The target is a bacterial BrnT family toxin.

Target sequence: MIFDWDDLKAESNKSKHGVSFSEAATSFSDPNAIEFLDGKNSDKEDRWILVGLSSKLQLLLIVFVEREEKVIRIVSARKAVKDEINQYFSRIKK

Starting binder sequence: NKKYEKLINELMDLLIEIYSLRQEFEEKEEKKKEKDEEYLKQLKEIFDKVFKKMKQLLIDASKGEFSEKELEEVVKEAKKEVKILKKIVKKI

Predicted complex (target, then binder):
Amino acid sequence: MIFDWDDLKAESNKSKHGVSFSEAATSFSDPNAIEFLDGKNSDKEDRWILVGLSSKLQLLLIVFVEREEKVIRIVSARKAVKDEINQYFSRIKK
Amino acid sequence: NKKYEKLINELMDLLIEIYSLRQEFEEKEEKKKEKDEEYLKQLKEIFDKVFKKMKQLLIDASKGEFSEKELEEVVKEAKKEVKILKKIVKKI
Repeated sequence: MIFDWDDLKAESNKSKHGVSFSEAATSFSDPNAIEFLDGKNSDKEDRWILVGLSSKLQLLLIVFVEREEKVIRIVSARKAVKDEINQYFSRIKK
Repeated sequence: NKKYEKLINELMDLLIEIYSLRQEFEEKEEKKKEKDEEYLKQLKEIFDKVFKKMKQLLIDASKGEFSEKELEEVVKEAKKEVKILKKIVKKI
């Protein structure tokens, strides 16, 4: 699995949300991460949302696009909020 | 079966509480910079260890790996862990 991103977006995301895309990439190794399609965009590429634990044990919400050859392009990342935290742990019990 | 489901839900709620206490600890740790850095690191490792353990216990319980009695004991111990973590967060 290879990760890619726009460096200017990564800097903006770190400034806005306090989350580096390098940390966000580690959430993709969480075996309990949940994924769902982001239905808000009409772009030609489907955007996905991952909610997963980072290597720092921080629950993150990550917007990404999957490219060919298993390249993951990270678009944005932020800390999960209460509803997303609850959703994550609810999926573990079922 | 319904009693087992209640115990799983209780364990999940305790795990969410442990996660929240860990977040609160990290916020306070950042504000206290420098002082007793090694001590705060050791305390953070306690939160990490308890969180990882409880997450695995929820996974195991959800797979049906505990009897009802075993799960009652797991929840009882989880409550003790939460009490300890609350004291730690309060003292820093």

All structures and binding effects described here come from computational predictions, and none has been measured.

The first variant carries L15F in the binder's helix 1 and is predicted to be strongly deleterious. Binder L15 rests against target F89, whereas with phenylalanine there the binder has no reliable modelled pose. Both side chains are hydrophobic, so the likely problem is fitting a larger, rigid ring into the space beside F89.

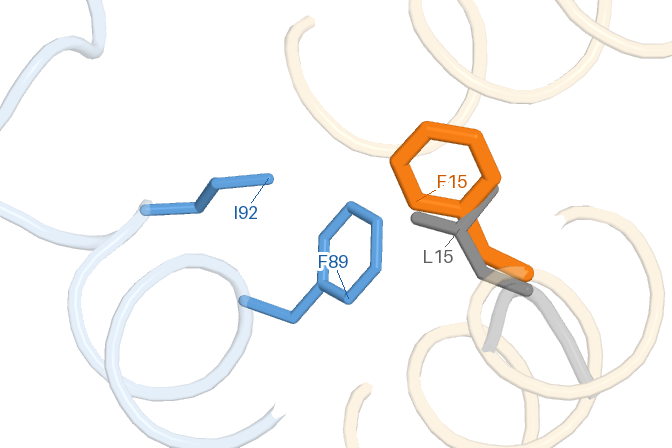
Binder edit L15F beside target F89 and I92, with the old side chain in gray, the new one in orange and target residues in blue. Here and below, any dashes link polar atoms that lie close in one sampled model; the text follows the consensus of the predictions, so the two can differ.

Pairing D48E with S62I, both in binder helix 2, is also predicted to be strongly deleterious. E48 lies against target L57 as the aspartate did. I62 contacts target I92 and K93 but cannot make the serine's hydrogen bond to the K93 backbone. Elsewhere, binder M12 loses contact with target S90, and binder K55 stops packing against target Y88 and I92. A bulky residue at 62 may disturb how the helix sits, though D48E could share the blame.

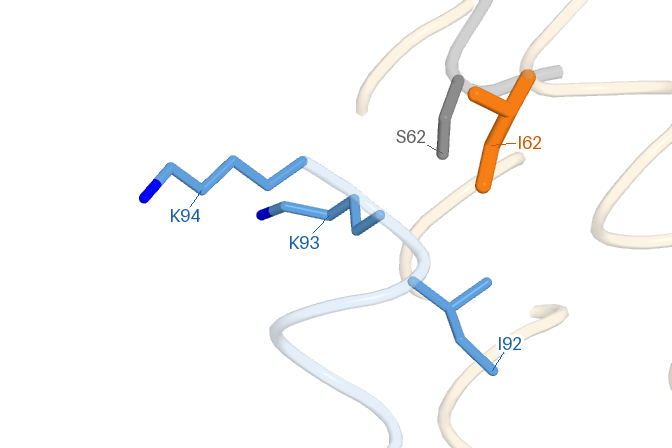
Binder edit S62I with target I92, K93 and K94.

For L58G with S62D, the predicted effect is strongly deleterious. The complex becomes too uncertain to read new contacts from. Glycine removes the binder side chain that covered target I92 and tends to weaken a helix, while aspartate replaces the hydroxyl that bonded to the backbone of target K93. Either could account for the result.

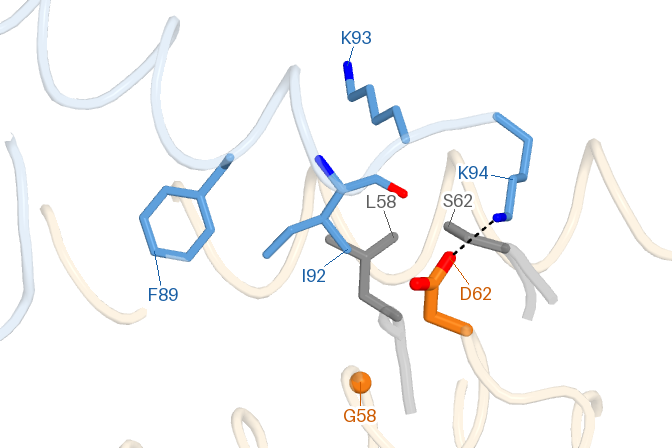
Binder edits S62D and L58G with target F89, I92, K93 and K94.

The combination of N9S, Y19H and F51I is predicted to be strongly deleterious, and no dependable pose emerges. In the parent sequence, binder N9 hydrogen-bonds to target K93. Binder Y19 bonds to target Q58 and the L59 backbone while lying against L59, I85 and F89, and binder F51 covers target L53, L57 and F89. Shrinking both aromatic residues plausibly hollows out the hydrophobic center of the interface, but the edits are not separated.

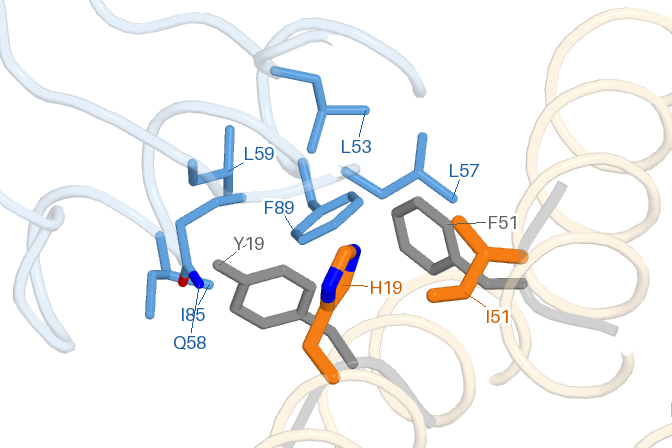
Binder edits Y19H and F51I, overlaid on the parent's pose, with target L53, L57, Q58, L59, I85 and F89.

On its own, L58P is predicted to be strongly deleterious. The binder leucine's contact with target I92 gives way to a complex that cannot be placed with confidence. Proline lacks both leucine's reach and the backbone NH that a helix needs, so it probably harms helix 2 as well as the contact.

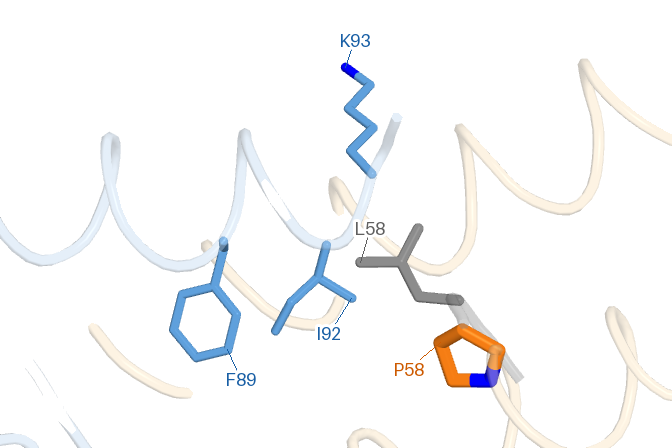
Binder edit L58P with target F89, I92 and K93.

A variant with I8F, R22K and I59R is predicted to be strongly deleterious. In the parent sequence, binder I8 leans on target K93, binder R22 lies along target L57 and bonds to the K56 and L57 backbone, and binder I59 only grazes target N32 and I92. The variant has no trustworthy pose, so the contacts cannot show which edit matters.

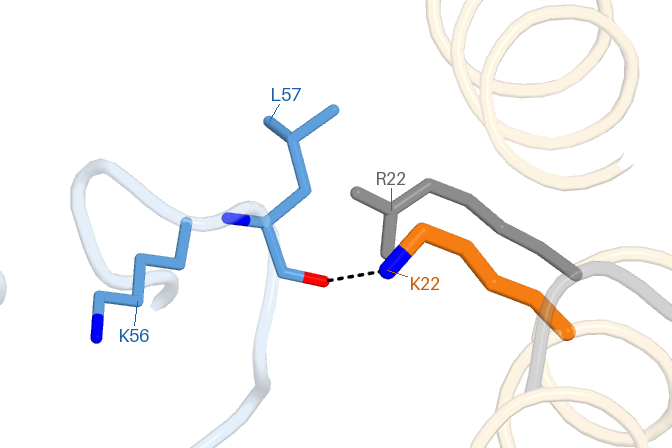
Binder edit R22K with target K56 and L57.

The charge reversal K55E in helix 2 is predicted to be strongly deleterious. Binder K55 forms a salt bridge with target D30, hydrogen-bonds to N32 and Y88, and packs against N32, L53, Y88 and I92. Glutamate keeps only faint contact with N32, Y88 and I92. It is shorter, cannot donate those hydrogen bonds and brings negative charge toward D30, all of which probably contribute.

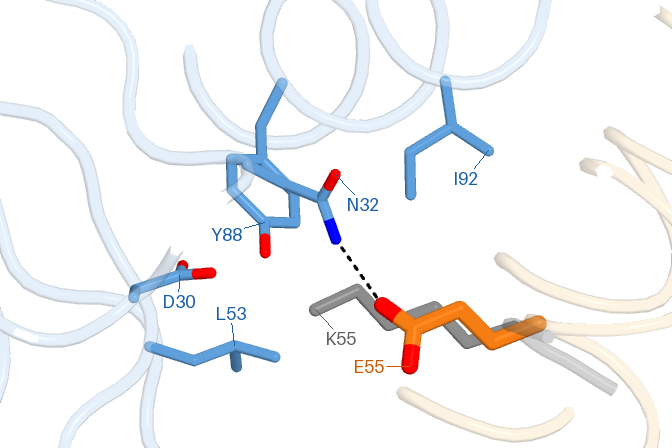
Binder edit K55E with target D30, N32, L53, Y88 and I92.

Together, Q23H and F51Q are predicted to be strongly deleterious. Binder Q23 had hydrogen-bonded to target Q58, and binder F51 had covered target L53, L57 and F89, but the variant's binding mode is unresolved. A polar amide is a poor match for that hydrophobic patch, which makes F51Q the likelier cause, although it is not tested alone.

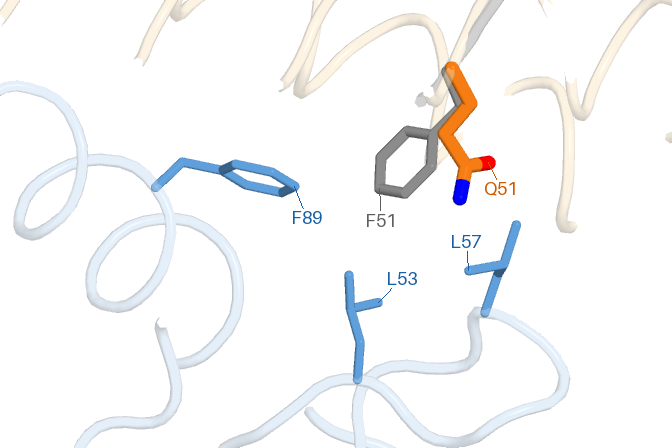
Binder edit F51Q, overlaid on the parent's pose, with target L53, L57 and F89.

K52L, in helix 2, is predicted to be beneficial. Both the old and the new side chain rest on target L57, and the only other difference is that binder K55 no longer packs against target N32. No new contact explains the gain, but leucine may simply be a better neighbor for L57 than a flexible, charged lysine. This variant becomes the parent sequence.

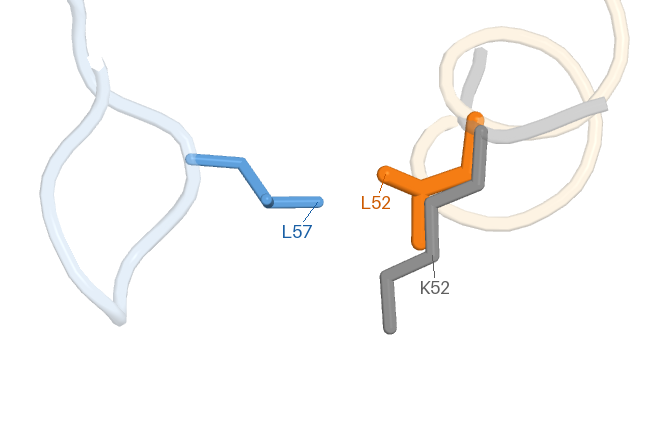
Binder edit K52L with target L57.

Adding I8K and K76E is predicted to be beneficial. Binder K8 retains the isoleucine's contact with target K93 and adds a hydrogen bond to its backbone, while binder N9 and L58 now also pack against K93. Binder position 76, in helix 3, has no persistent target contact before or after. The closer hold on K93 points to I8K, though an indirect effect of K76E cannot be excluded. Both edits join the parent sequence.

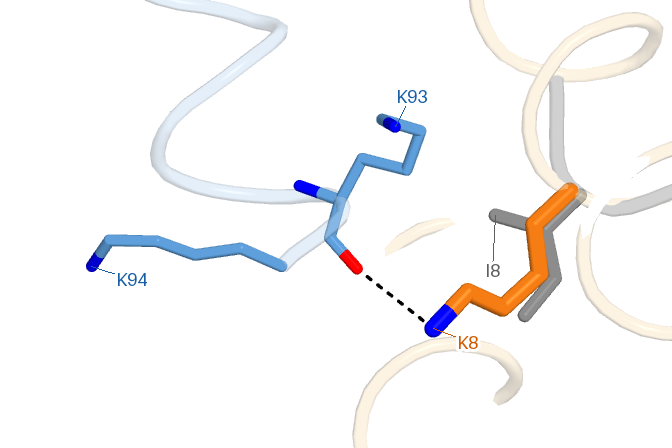
Binder edit I8K with target K93 and K94.

R22I, in helix 1, is predicted to be neutral. The arginine's contact with target L57 and its bonds to the K56 and L57 backbone disappear, and isoleucine makes no lasting contact of its own. Meanwhile, binder E26 gains a hydrogen bond to target Q58 and binder K55 settles back against target N32, which may offset the loss. The parent sequence keeps R22.

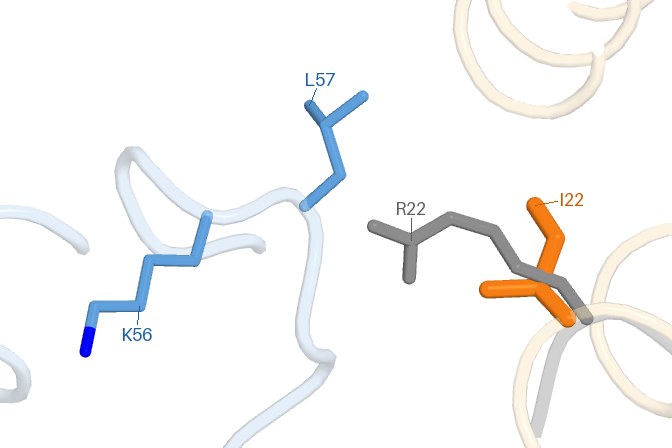
Binder edit R22I with target K56 and L57.

The prediction for D48S with S62A is deleterious. Binder S48 scarcely reaches target L57. Binder A62 still touches target K93 but lacks the hydroxyl that, in the current parent sequence, bonds to the backbone of target I92. Binder K55 also loses its hydrogen bond to target Y88. Both shortened side chains give something up, so the cost cannot be assigned to either.

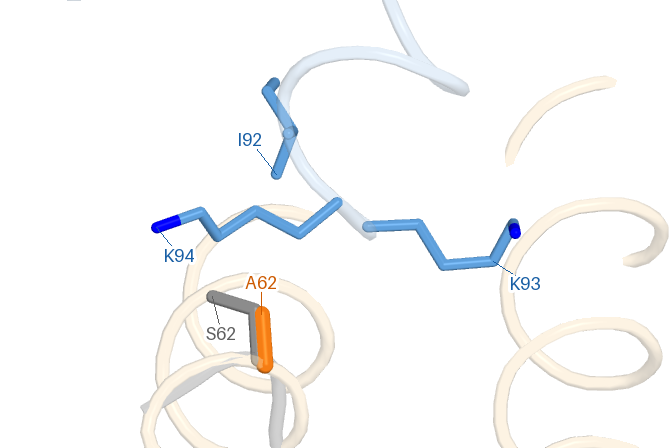
Binder edit S62A with target I92, K93 and K94.

Tested alone, N9S is predicted to be neutral and is not kept. The binder asparagine packs against target K93 and hydrogen-bonds to it, while serine only brushes it. That bond appears dispensable, perhaps because binder K8, M12, L58 and S62 already surround K93.

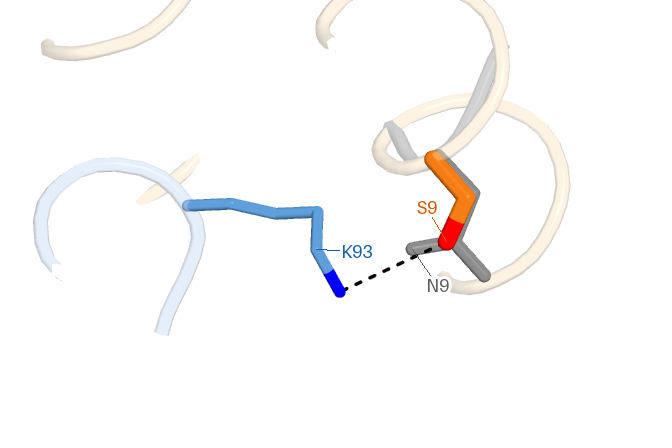
Binder edit N9S with target K93.

N9D combined with I59K is predicted to be deleterious. Binder D9 forms a salt bridge with target K93, and binder K59 makes firmer contact with target I92 than the isoleucine did, so the local contacts do not explain the outcome. Binder K55 does lose its bond to target Y88, and a new positive charge one helical turn away may unsettle it. An added salt bridge evidently does not guarantee a better prediction.

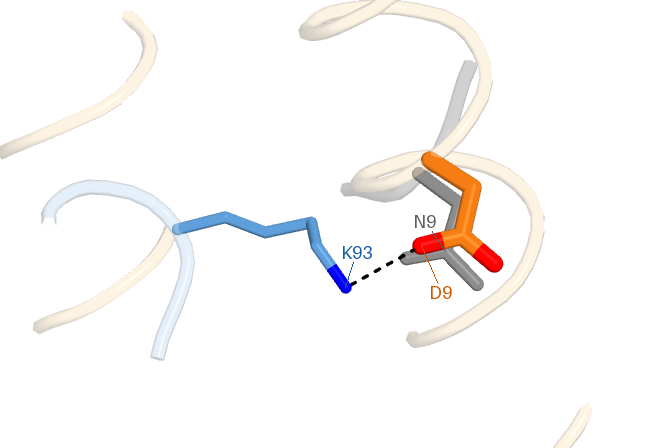
Binder edit N9D with target K93.

With Q23M, the predicted effect is neutral, and the parent sequence is unchanged. Methionine gives up the glutamine's hydrogen bond to target Q58 and only skims L57 and Q58. The bonds from binder Y19 to target Q58 and from binder K55 to target Y88 vanish too. These polar contacts seem to be expendable, which cautions against blaming other outcomes on the Y88 bond alone.

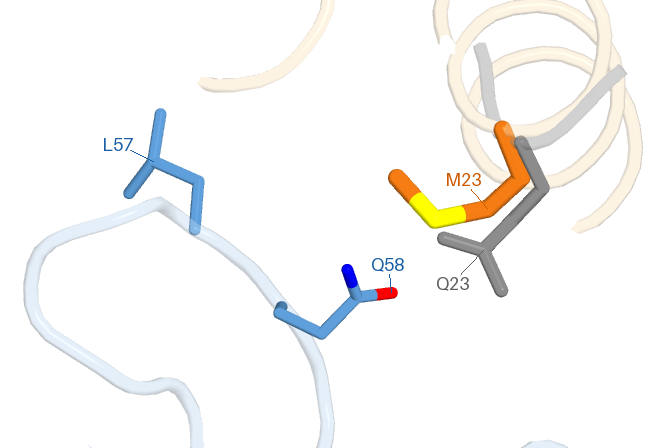
Binder edit Q23M with target L57 and Q58.

R22K by itself is predicted to be deleterious. Lysine still lies along target L57 and bonds to its backbone, but the bond to the target K56 backbone is gone. Binder I16 also loses contact with target I85, and binder K55 its bond to target Y88. Since R22I gives up more at this position without penalty, the missing K56 bond is not a sufficient explanation. Lysine may instead shift the packing without bringing the compensating bond from binder E26.

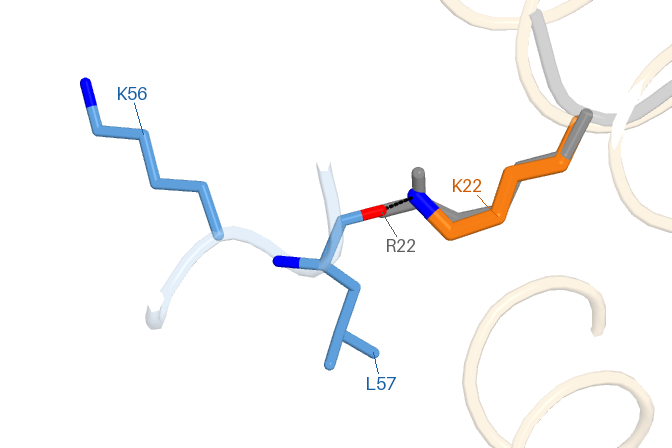
Binder edit R22K with target K56 and L57.

A variant carrying M12A and R22H is predicted to be deleterious. Binder M12 spans target F89, S90 and K93, whereas alanine retains just a trace of contact with K93. Binder H22 is only loosely near target K56 and L57. Binder Y19 picks up contact with target F89, but binder I16 loses target I85. The gap left by methionine is a plausible cause, though histidine may contribute.

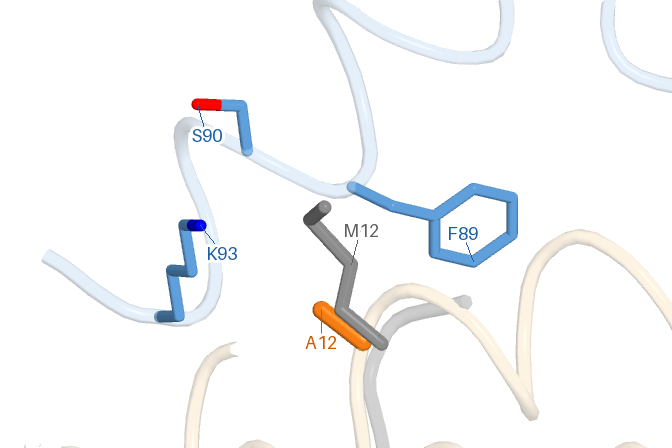
Binder edit M12A with target F89, S90 and K93.

The helix 1 edits N9S, S20E and R22M are together predicted to be beneficial. Binder S20 had no stable target contact, and glutamate reaches out to form a salt bridge with target K82. Binder M22 gives up the arginine's backbone bonds but stays against target L57, and binder E26 bonds to target Q58, as it did with R22I. Binder S9 again only brushes target K93. Because N9S alone is neutral, the gain probably comes from S20E, R22M or their combination. All three enter the parent sequence.

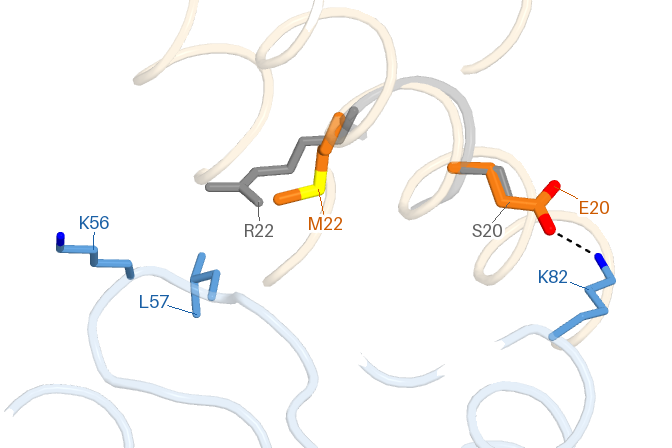
Binder edits R22M and S20E with target K56, L57 and K82.

L58Q is predicted to be strongly deleterious. Binder L58 packs against target I92 and K93, but glutamine makes only glancing contact with target R91, and the binder moves. In the new pose, binder K44 meets target L57 and binder F51 meets target N32 and Y88. Binder I16 leaves target I85 and N86, and the salt bridge from binder E20 to target K82 breaks. Glutamine suits a helix, so the hydrophobic contact itself seems to help hold the binder in place. The parent sequence keeps L58.

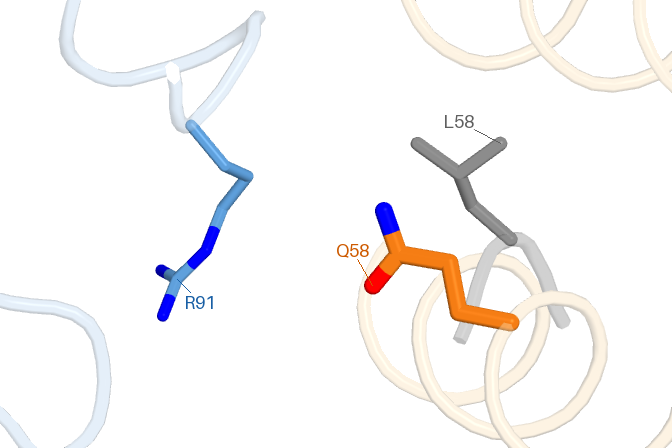
Binder edit L58Q with target R91, the parent binder being overlaid on the variant's pose.

The best design overall carries I8K, N9S, S20E, R22M, K52L and K76E. It is predicted to be much better than the starting binder, and its interface is modelled with confidence.

Final binder sequence: NKKYEKLKSELMDLLIEIYELMQEFEEKEEKKKEKDEEYLKQLKEIFDKVFLKMKQLLIDASKGEFSEKELEEVVEEAKKEVKILKKIVKKI

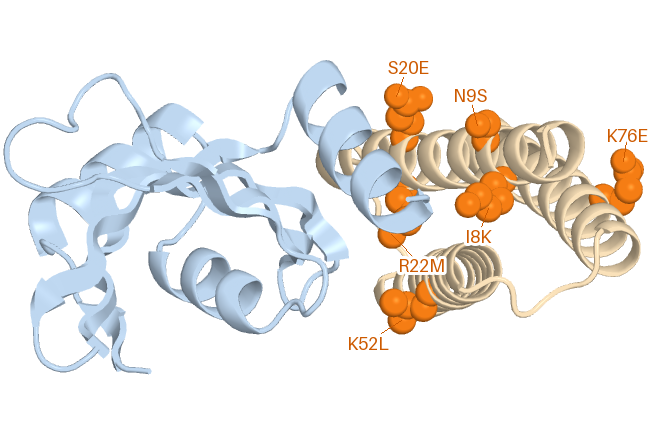
The whole final complex, with the target in pale blue, the binder in pale orange and side chains that differ from the start as orange spheres.

The predictions favor a binder that lays two helices over the target's hydrophobic surface at L53, L57, L59, I85, F89 and I92. Binder M12, L15, I16, Y19, F51 and L58 form this core. The clearest evidence is for leucine at 15, where phenylalanine fails, and at 58, where proline and glutamine do. Methionine at 12 and the aromatic residues at 19 and 51 also look worth keeping, although they are changed only alongside other edits. Beside target L57, the predictions favor leucine at binder position 52 and accommodate methionine at 22.

Around that core, they favor lysine at binder position 55, facing target N32 and Y88, and a small hydroxyl at 62 for the backbone near target I92 and K93. Lysine at binder position 8, reaching the K93 backbone, and glutamate at 20, paired with target K82, both belong to improved combinations. Binder positions 9 and 23 tolerate losing their hydrogen bonds. The changes to avoid, on these predictions, are glutamate at 55, lysine at 22, extra bulk at 15, and smaller or more polar side chains in the hydrophobic core.